Interviewer: The target is a bacterial DUF4258 domain-containing protein.

Target sequence: MTRIIYTVHAKERMAVRGITDQMVHEALEVPDERGIGYGSRTLAYRRFAQGRIKVVYVEEKEQIVVITVMWED

Starting nanobody, numbered sequentially along the chain: EVQLQASGGGLVQPGGSLRLSCAASGITSRIAWMSWYRQAPGKQREVVATISDSGRTNLQDSVEGRFTISRDMAKNTVYLQMNSLKPEDTAVYFCNAFLRGSGLSKYWGQGTQVTVSS

Backbone model:
Amino acid sequence: MTRIIYTVHAKERMAVRGITDQMVHEALEVPDERGIGYGSRTLAYRRFAQGRIKVVYVEEKEQIVVITVMWED
Amino acid sequence: EVQLQASGGGLVQPGGSLRLSCAASGITSRIAWMSWYRQAPGKQREVVATISDSGRTNLQDSVEGRFTISRDMAKNTVYLQMNSLKPEDTAVYFCNAFLRGSGLSKYWGQGTQVTVSS
Repeated sequence: MTRIIYTVHAKERMAVRGITDQMVHEALEVPDERGIGYGSRTLAYRRFAQGRIKVVYVEEKEQIVVITVMWED
Repeated sequence: EVQLQASGGGLVQPGGSLRLSCAASGITSRIAWMSWYRQAPGKQREVVATISDSGRTNLQDSVEGRFTISRDMAKNTVYLQMNSLKPEDTAVYFCNAFLRGSGLSKYWGQGTQVTVSS
């Protein structure tokens, strides 16, 4: 089972930006698009009624570390 | 059982080329993305390239213009054409298959060694 770990920065950004754990989980599991970002980090995108989010994460063997989350303009 | 078999690695000189392939078997659902990762000794695994089931590709900045990812949908096989190889490309290369809704990137293949040295 893949564990999702959030950095303190990611949790702070989620709280400030109104992005829930469930939204991040859905973007990671059922993304509309995936990409590669700075530092060879993986990007996952998913559209919700409120807008599209981008999740920036590092994929490890047994866990995913969410680095930050944001709304796409 | 799902199996991913990567092959095509080897020893090459700087400036050389290699073509990696990875076939997925035991998967009956559509694979949404297939990806290549690499891991050098003492370093963390990093994503190198990914390709969607519509053919859309993304590559790590350090390999853009040198590597090309492609896939054969009928064979569930992903390829990585590596040109202009550099010593810093030396690593074990792994492939991965991602299926929407089946959980997070959980299907990993065995790696193939790529060594670039004179």

Designer: All structures and binding outcomes here are computed predictions, not measurements.

Interviewer: What does the first step, W33Q+F98E, do?

Designer: It is predicted to bind much more weakly. The binder's W33, in CDR1, lies against target P31, E33 and R34, and its F98, in CDR3, against P31 and R34. Glutamine touches only R34, while glutamate forms a salt bridge with it. Neither covers P31, and binder R100 loses its hydrogen bond to that proline's backbone. The charge pair apparently cannot make up for the missing rings.

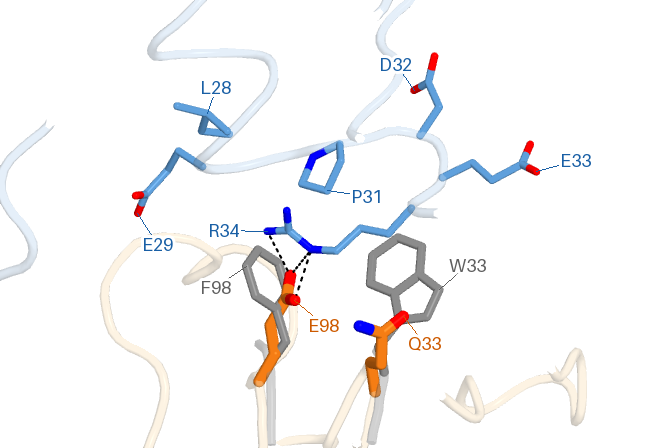
W33Q+F98E near target P31, E33 and R34, with old side chains gray, new ones orange and target residues blue. Each close-up shows one of several predicted models, with close polar atoms joined by dashes; the discussion ignores those that don't recur across predictions.

Interviewer: And W33D on its own?

Designer: Predicted binding is far weaker, and the nanobody cannot be placed reliably. Aspartate probably offers too little surface to replace tryptophan, and it would bring negative charge near target E33.

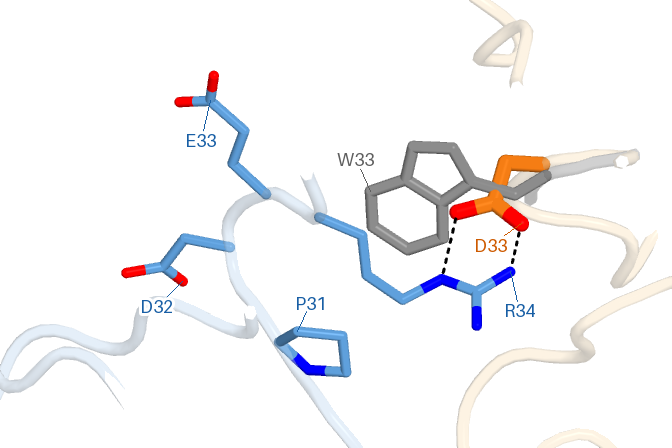
W33D beside target P31, D32, E33 and R34.

Interviewer: What about N58S, in CDR2?

Designer: It is predicted to bind about as tightly as before. Like asparagine, serine rests against G35 and I36 on a target strand. It adds a hydrogen bond to the I36 backbone, while binder Y37 loses its packing against target E59. The starting design remains the current lead.

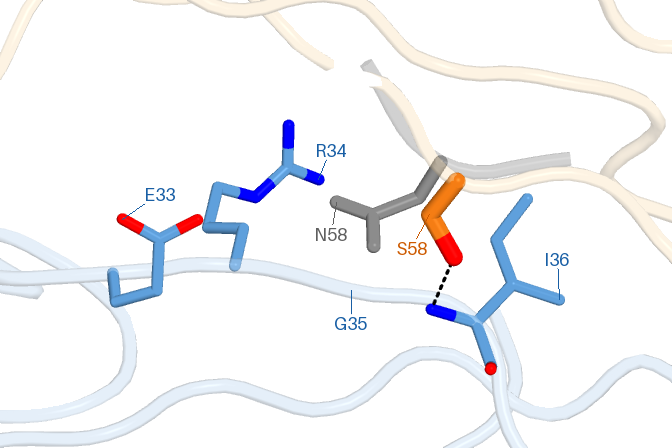
N58S along target E33 to I36.

Interviewer: How does F98R+S102R fare in CDR3?

Designer: The pair is predicted to bind much more weakly. Binder R98 gives up the ring's packing for a hydrogen bond to the target's L28 backbone, and sits near the equally positive target R34. Binder S102 only grazed target E29, and arginine there finds no lasting partner. Binder R100 again loses its backbone bond. Lost packing and repulsion are plausible causes, though the changes cannot be separated.

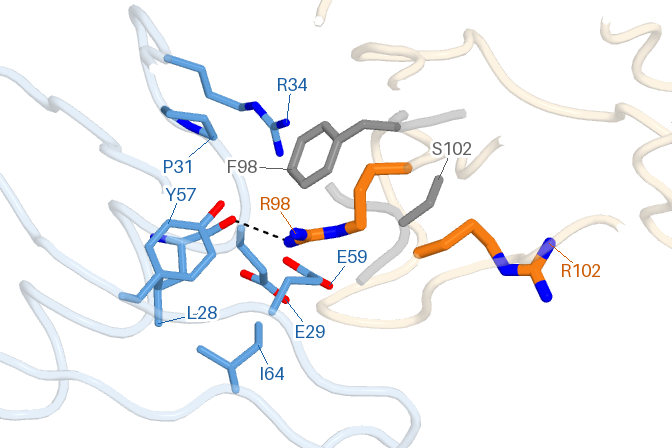
F98R+S102R with target L28, E29, P31 and R34.

Interviewer: Suppose W33D comes with a CDR2 change, as W33D+L59M?

Designer: That is also predicted to bind far more weakly, with no dependable placement. Binder L59 only brushed target I36, and W33D alone gives a similar result, so this says little about methionine.

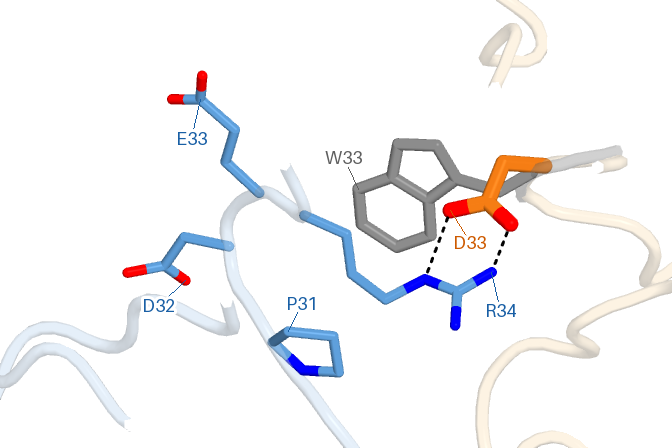
W33D, from W33D+L59M, near target P31 to R34.

Interviewer: What happens with W33F?

Designer: It is predicted to bind more weakly, though the drop is smaller than with aspartate. Phenylalanine still meets target E33 and R34 but no longer reaches P31. Binder Y37 gains a hydrogen bond to target R34, while binder R100 loses its bond to P31. This suggests the site needs the breadth of tryptophan's double ring.

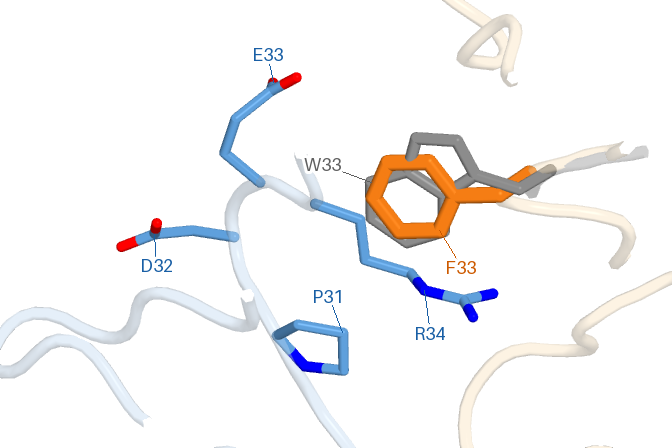
W33F next to target P31, E33 and R34.

Interviewer: And S35N+F98R?

Designer: Predicted binding falls steeply. In CDR1, binder S35 scarcely met target R34, whereas asparagine hydrogen-bonds to it. Binder R98 bonds to the backbone of target L28 and E29, but the ring's contacts with P31 and R34 disappear, along with the binder's R100 bond. New polar contacts again seem a poor trade for that packing.

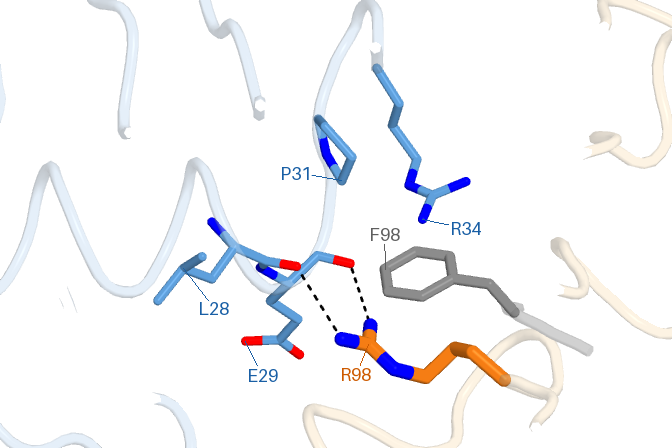
F98R, from S35N+F98R, near target L28, E29, P31 and R34.

Interviewer: What does N58H+F98L give?

Designer: It is predicted to bind more weakly. Binder H58 keeps the contacts with target G35 and I36, extends to R34, and hydrogen-bonds to E33 and the R34 backbone. But binder L98 touches only P31, from which binder W33 and R100 both disengage. Those losses may outweigh the histidine's gains.

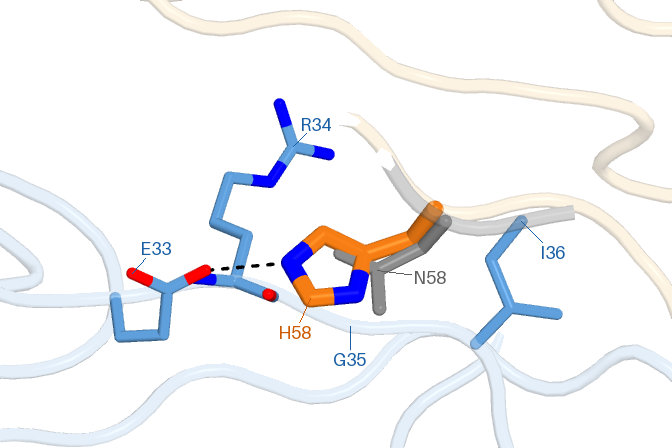
N58H, from N58H+F98L, along target E33 to I36.

Interviewer: What about R100W, in CDR3?

Designer: The prediction is much weaker binding, without a trustworthy pose. The binder's arginine donated a hydrogen bond to the backbone of P31, in a target loop. A bulky, rigid tryptophan probably cannot reproduce that reach.

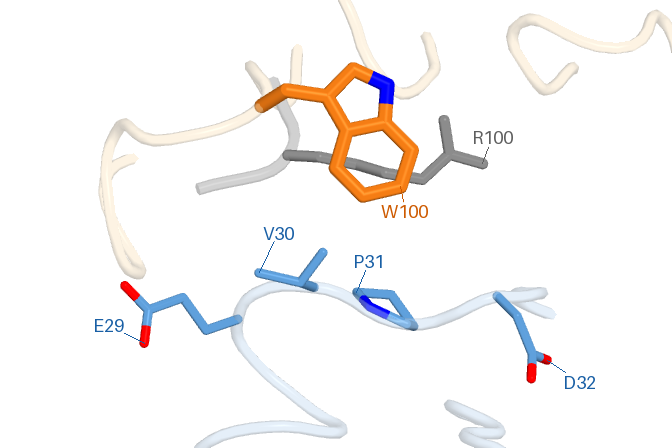
R100W by target E29, V30, P31 and D32.

Interviewer: How about N58E+L59Y?

Designer: Together they are predicted to bind more weakly. Binder E58 stays against target G35 and I36 and adds a hydrogen bond to the I36 backbone. Binder Y59 only skims I36, as leucine did. These contacts don't explain the decline.

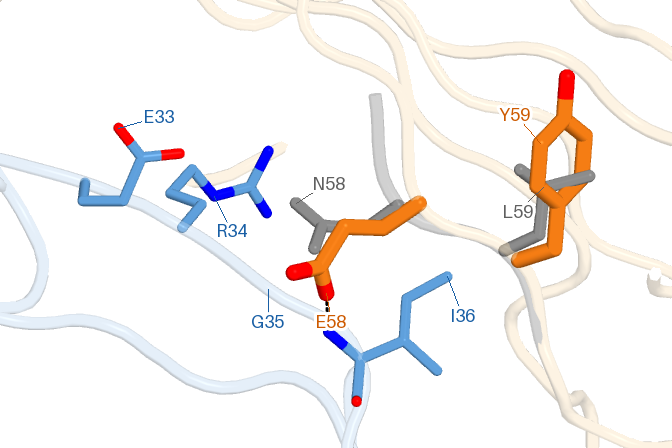
N58E+L59Y beside target E33, R34, G35 and I36.

Interviewer: What comes of G101R+G103V, at the CDR3 glycines?

Designer: Predicted binding is weaker. Both glycines used their backbones to hydrogen-bond with E29, on a target helix. Binder R101 preserves its bond, but V103 trades its own for contact with target T2, and binder R100 lets go of P31. Branched valine may restrict the loop's shape, although it is never tested alone.

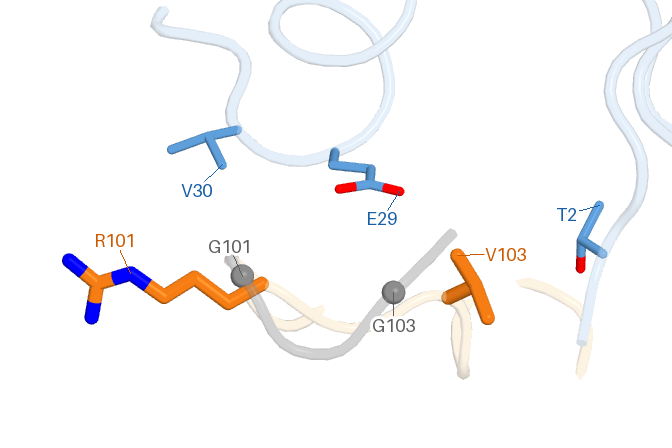
G101R+G103V with target T2, E29 and V30.

Interviewer: And G101V alone?

Designer: It too is predicted to bind more weakly. The backbone bond to target E29 disappears, and valine makes no stable contact in its place. Binder R100 loses target P31, and binder L104 loses target T2. Since arginine can keep the E29 bond, the trouble may be branching close to the backbone rather than size.

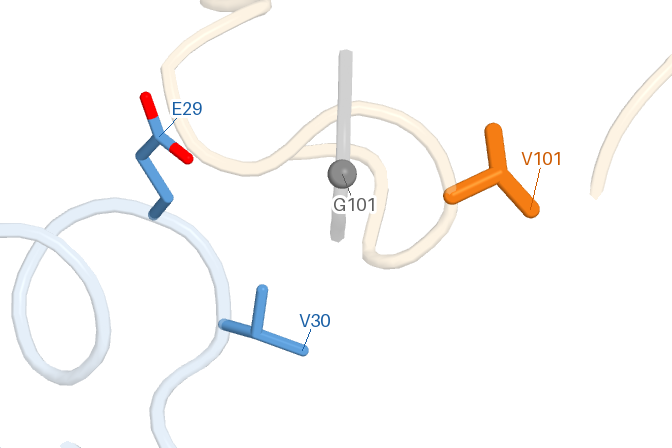
G101V near target E29 and V30.

Interviewer: What does T50L+G101R do?

Designer: It is predicted to bind more tightly, and it becomes the current lead. In CDR2, binder T50 hardly reached target R34 and I36, whereas leucine settles against R34, G35 and I36. Binder R101 keeps the backbone bond to target E29, leans on V30 and forms a salt bridge with E26, though it also nears the target's positive R46. Both changes add contact while sparing the existing ones, so neither can take sole credit.

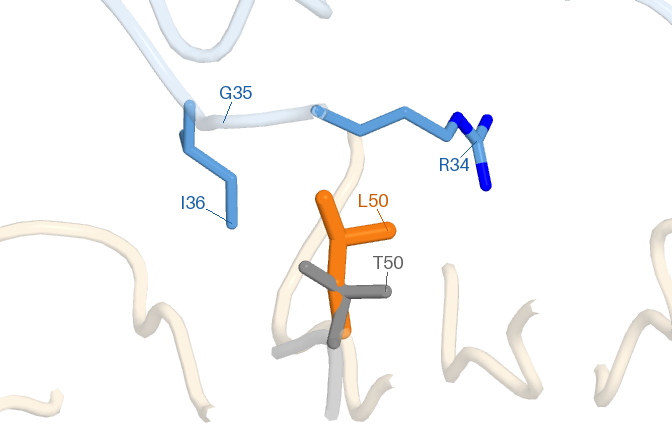
T50L, from T50L+G101R, at target R34, G35 and I36.

Interviewer: On that lead, what about R100S?

Designer: It is predicted to bind far more weakly. The binder's arginine lay against target V30 while bonding to the P31 backbone, and serine holds neither. Binder R101 also loses its bond to target E29, despite a new salt bridge between binder K106 and target E59. Arginine at 100 seems to anchor the surrounding loop.

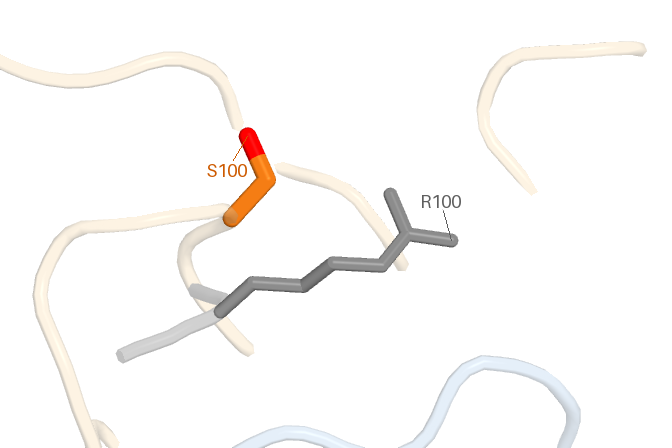
R100S, with the old binder laid onto the new pose and no target residue close enough to be drawn.

Interviewer: And N58Y+K106Y?

Designer: Predicted binding is much weaker, and no reliable complex emerges. Binder N58 sat against target G35 and I36, while K106, in CDR3, just grazed target T2. Either tyrosine might crowd the interface, but without a pose the cause stays open.

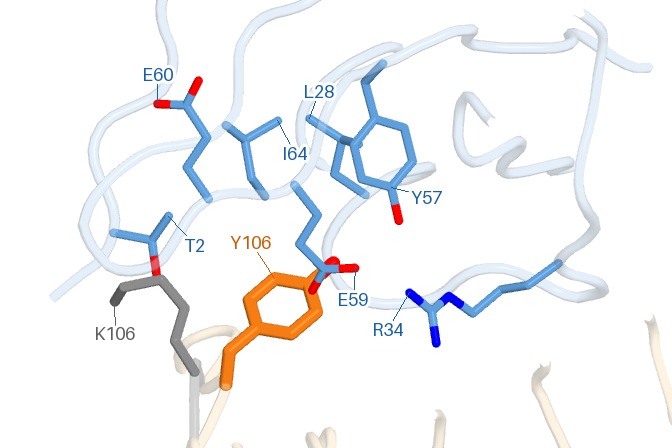
K106Y, from N58Y+K106Y, laid onto the earlier design's pose near target T2, R34, E59 and E60.

Interviewer: What happens with F98I+R101K?

Designer: The pair is predicted to bind far more weakly. Binder I98 keeps target R34 but misses P31. Binder K101 merely brushes target V30, without arginine's bonds to E26 and E29. Binder W33 and R100 also lose P31, although S35 and K106 pick up polar contacts. Preserving greasiness and charge is apparently not enough when the shapes differ.

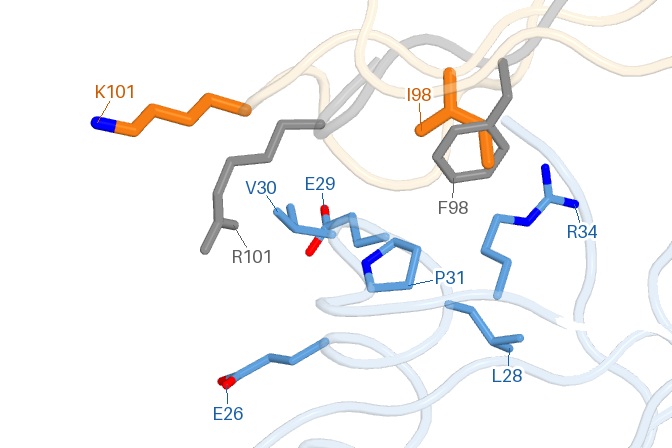
F98I+R101K with target E26, E29, V30, P31 and R34.

Interviewer: What about N96D, at the base of CDR3?

Designer: It is predicted to bind more tightly and joins T50L+G101R in the current lead. Neither asparagine nor aspartate touches the target consistently, so the effect is presumably indirect. Binder K106 gains a salt bridge with target E59 while approaching the positive target R34. Binder Y37 loses its hydrogen bond to E59, and binder V47 leaves target S40. That salt bridge also appears with R100S and F98I+R101K, so the contacts don't fully explain the gain.

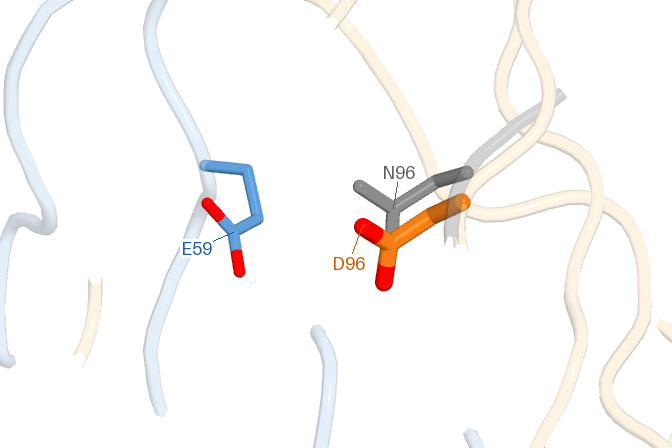
N96D and target E59.

Interviewer: How does L99A+L104Y fare in CDR3?

Designer: It is predicted to bind much more weakly. Binder position 99 has no regular target contact either way. Binder L104, however, nestled among target I4, L28, E29 and I64, with its backbone bonded to T2. Tyrosine retains only E29, and binder R100 and R101 lose their bonds to the target backbone. The ring probably fits this mostly hydrophobic pocket poorly, though alanine could also alter the loop.

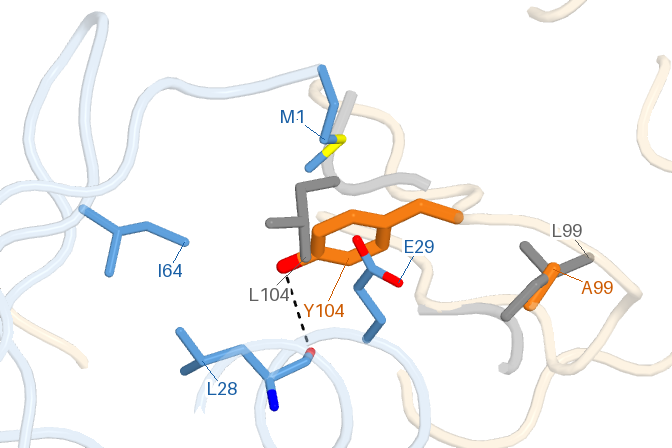
L99A+L104Y, with the old binder laid onto the new pose, near target M1, L28, E29 and I64.

Interviewer: And L50V?

Designer: Predicted binding drops sharply, and the nanobody's placement becomes uncertain. Valine is shorter than leucine and may not reach across target R34, G35 and I36. Yet the similarly sized threonine allowed a pose in the starting design, so reach alone doesn't explain so large a loss.

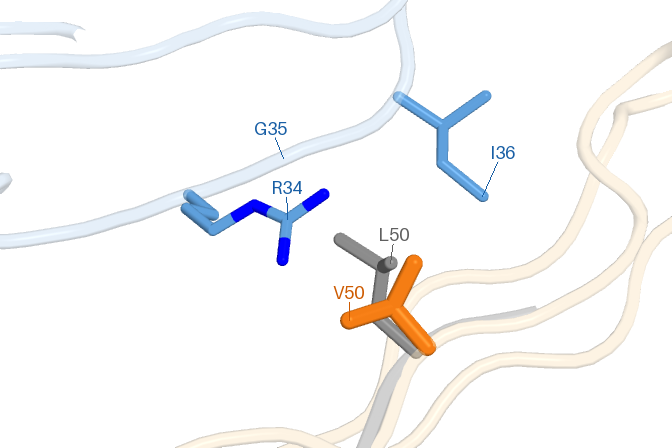
L50V opposite target R34, G35 and I36.

Interviewer: Which design comes out best overall?

Designer: The one carrying T50L+N96D+G101R. It is predicted to bind far more tightly than the starting nanobody, with a confidently modelled interface.

Final sequence: EVQLQASGGGLVQPGGSLRLSCAASGITSRIAWMSWYRQAPGKQREVVALISDSGRTNLQDSVEGRFTISRDMAKNTVYLQMNSLKPEDTAVYFCDAFLRRSGLSKYWGQGTQVTVSS

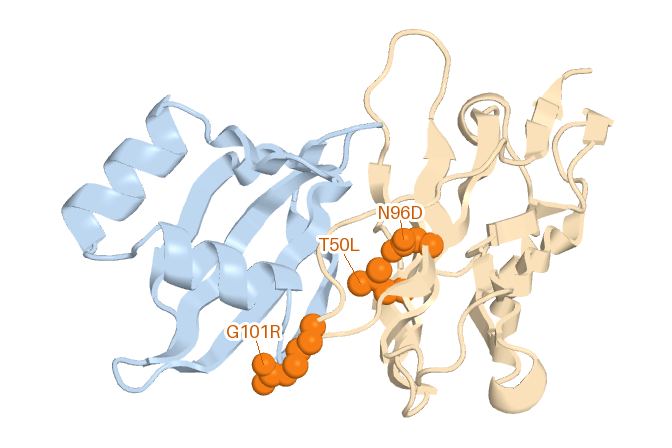
The whole final complex, with the target pale blue, the binder pale orange and the side chains that differ from the start as orange spheres.

Interviewer: So what does this target want from a binder?

Designer: The predictions favor broad aromatic cover over target P31 and R34, supplied by binder W33 and F98, and a long arginine at binder position 100 to reach the P31 backbone. Loss of that hydrogen bond accompanies many of the designs predicted to bind more weakly. They also favor leucine at binder 50, along the target's R34 to I36 strand, and at 104, in the pocket lined by target I4, L28 and I64.

Arginine suits binder 101 in combination with L50, and in the final model it keeps its contacts with target E29 and V30, though not the E26 salt bridge. Aspartate is favored at binder 96, apparently indirectly, and 58 accepts asparagine or serine. Around this core, binder R56 pairs with target E33 and binder K106 with target E59. From the binder's framework, E46 and Q60 hydrogen-bond to target S40, and W108 rests on target E59 and K61.

The predictions argue against smaller or charged replacements for the binder's aromatics, against giving up R100, and against valine at 50 or 101. More tentatively, since they appear only in pairs, valine at 103 and tyrosine at 104 look unfavorable. An extra hydrogen bond or salt bridge does not appear worth having if it costs the packing around target P31.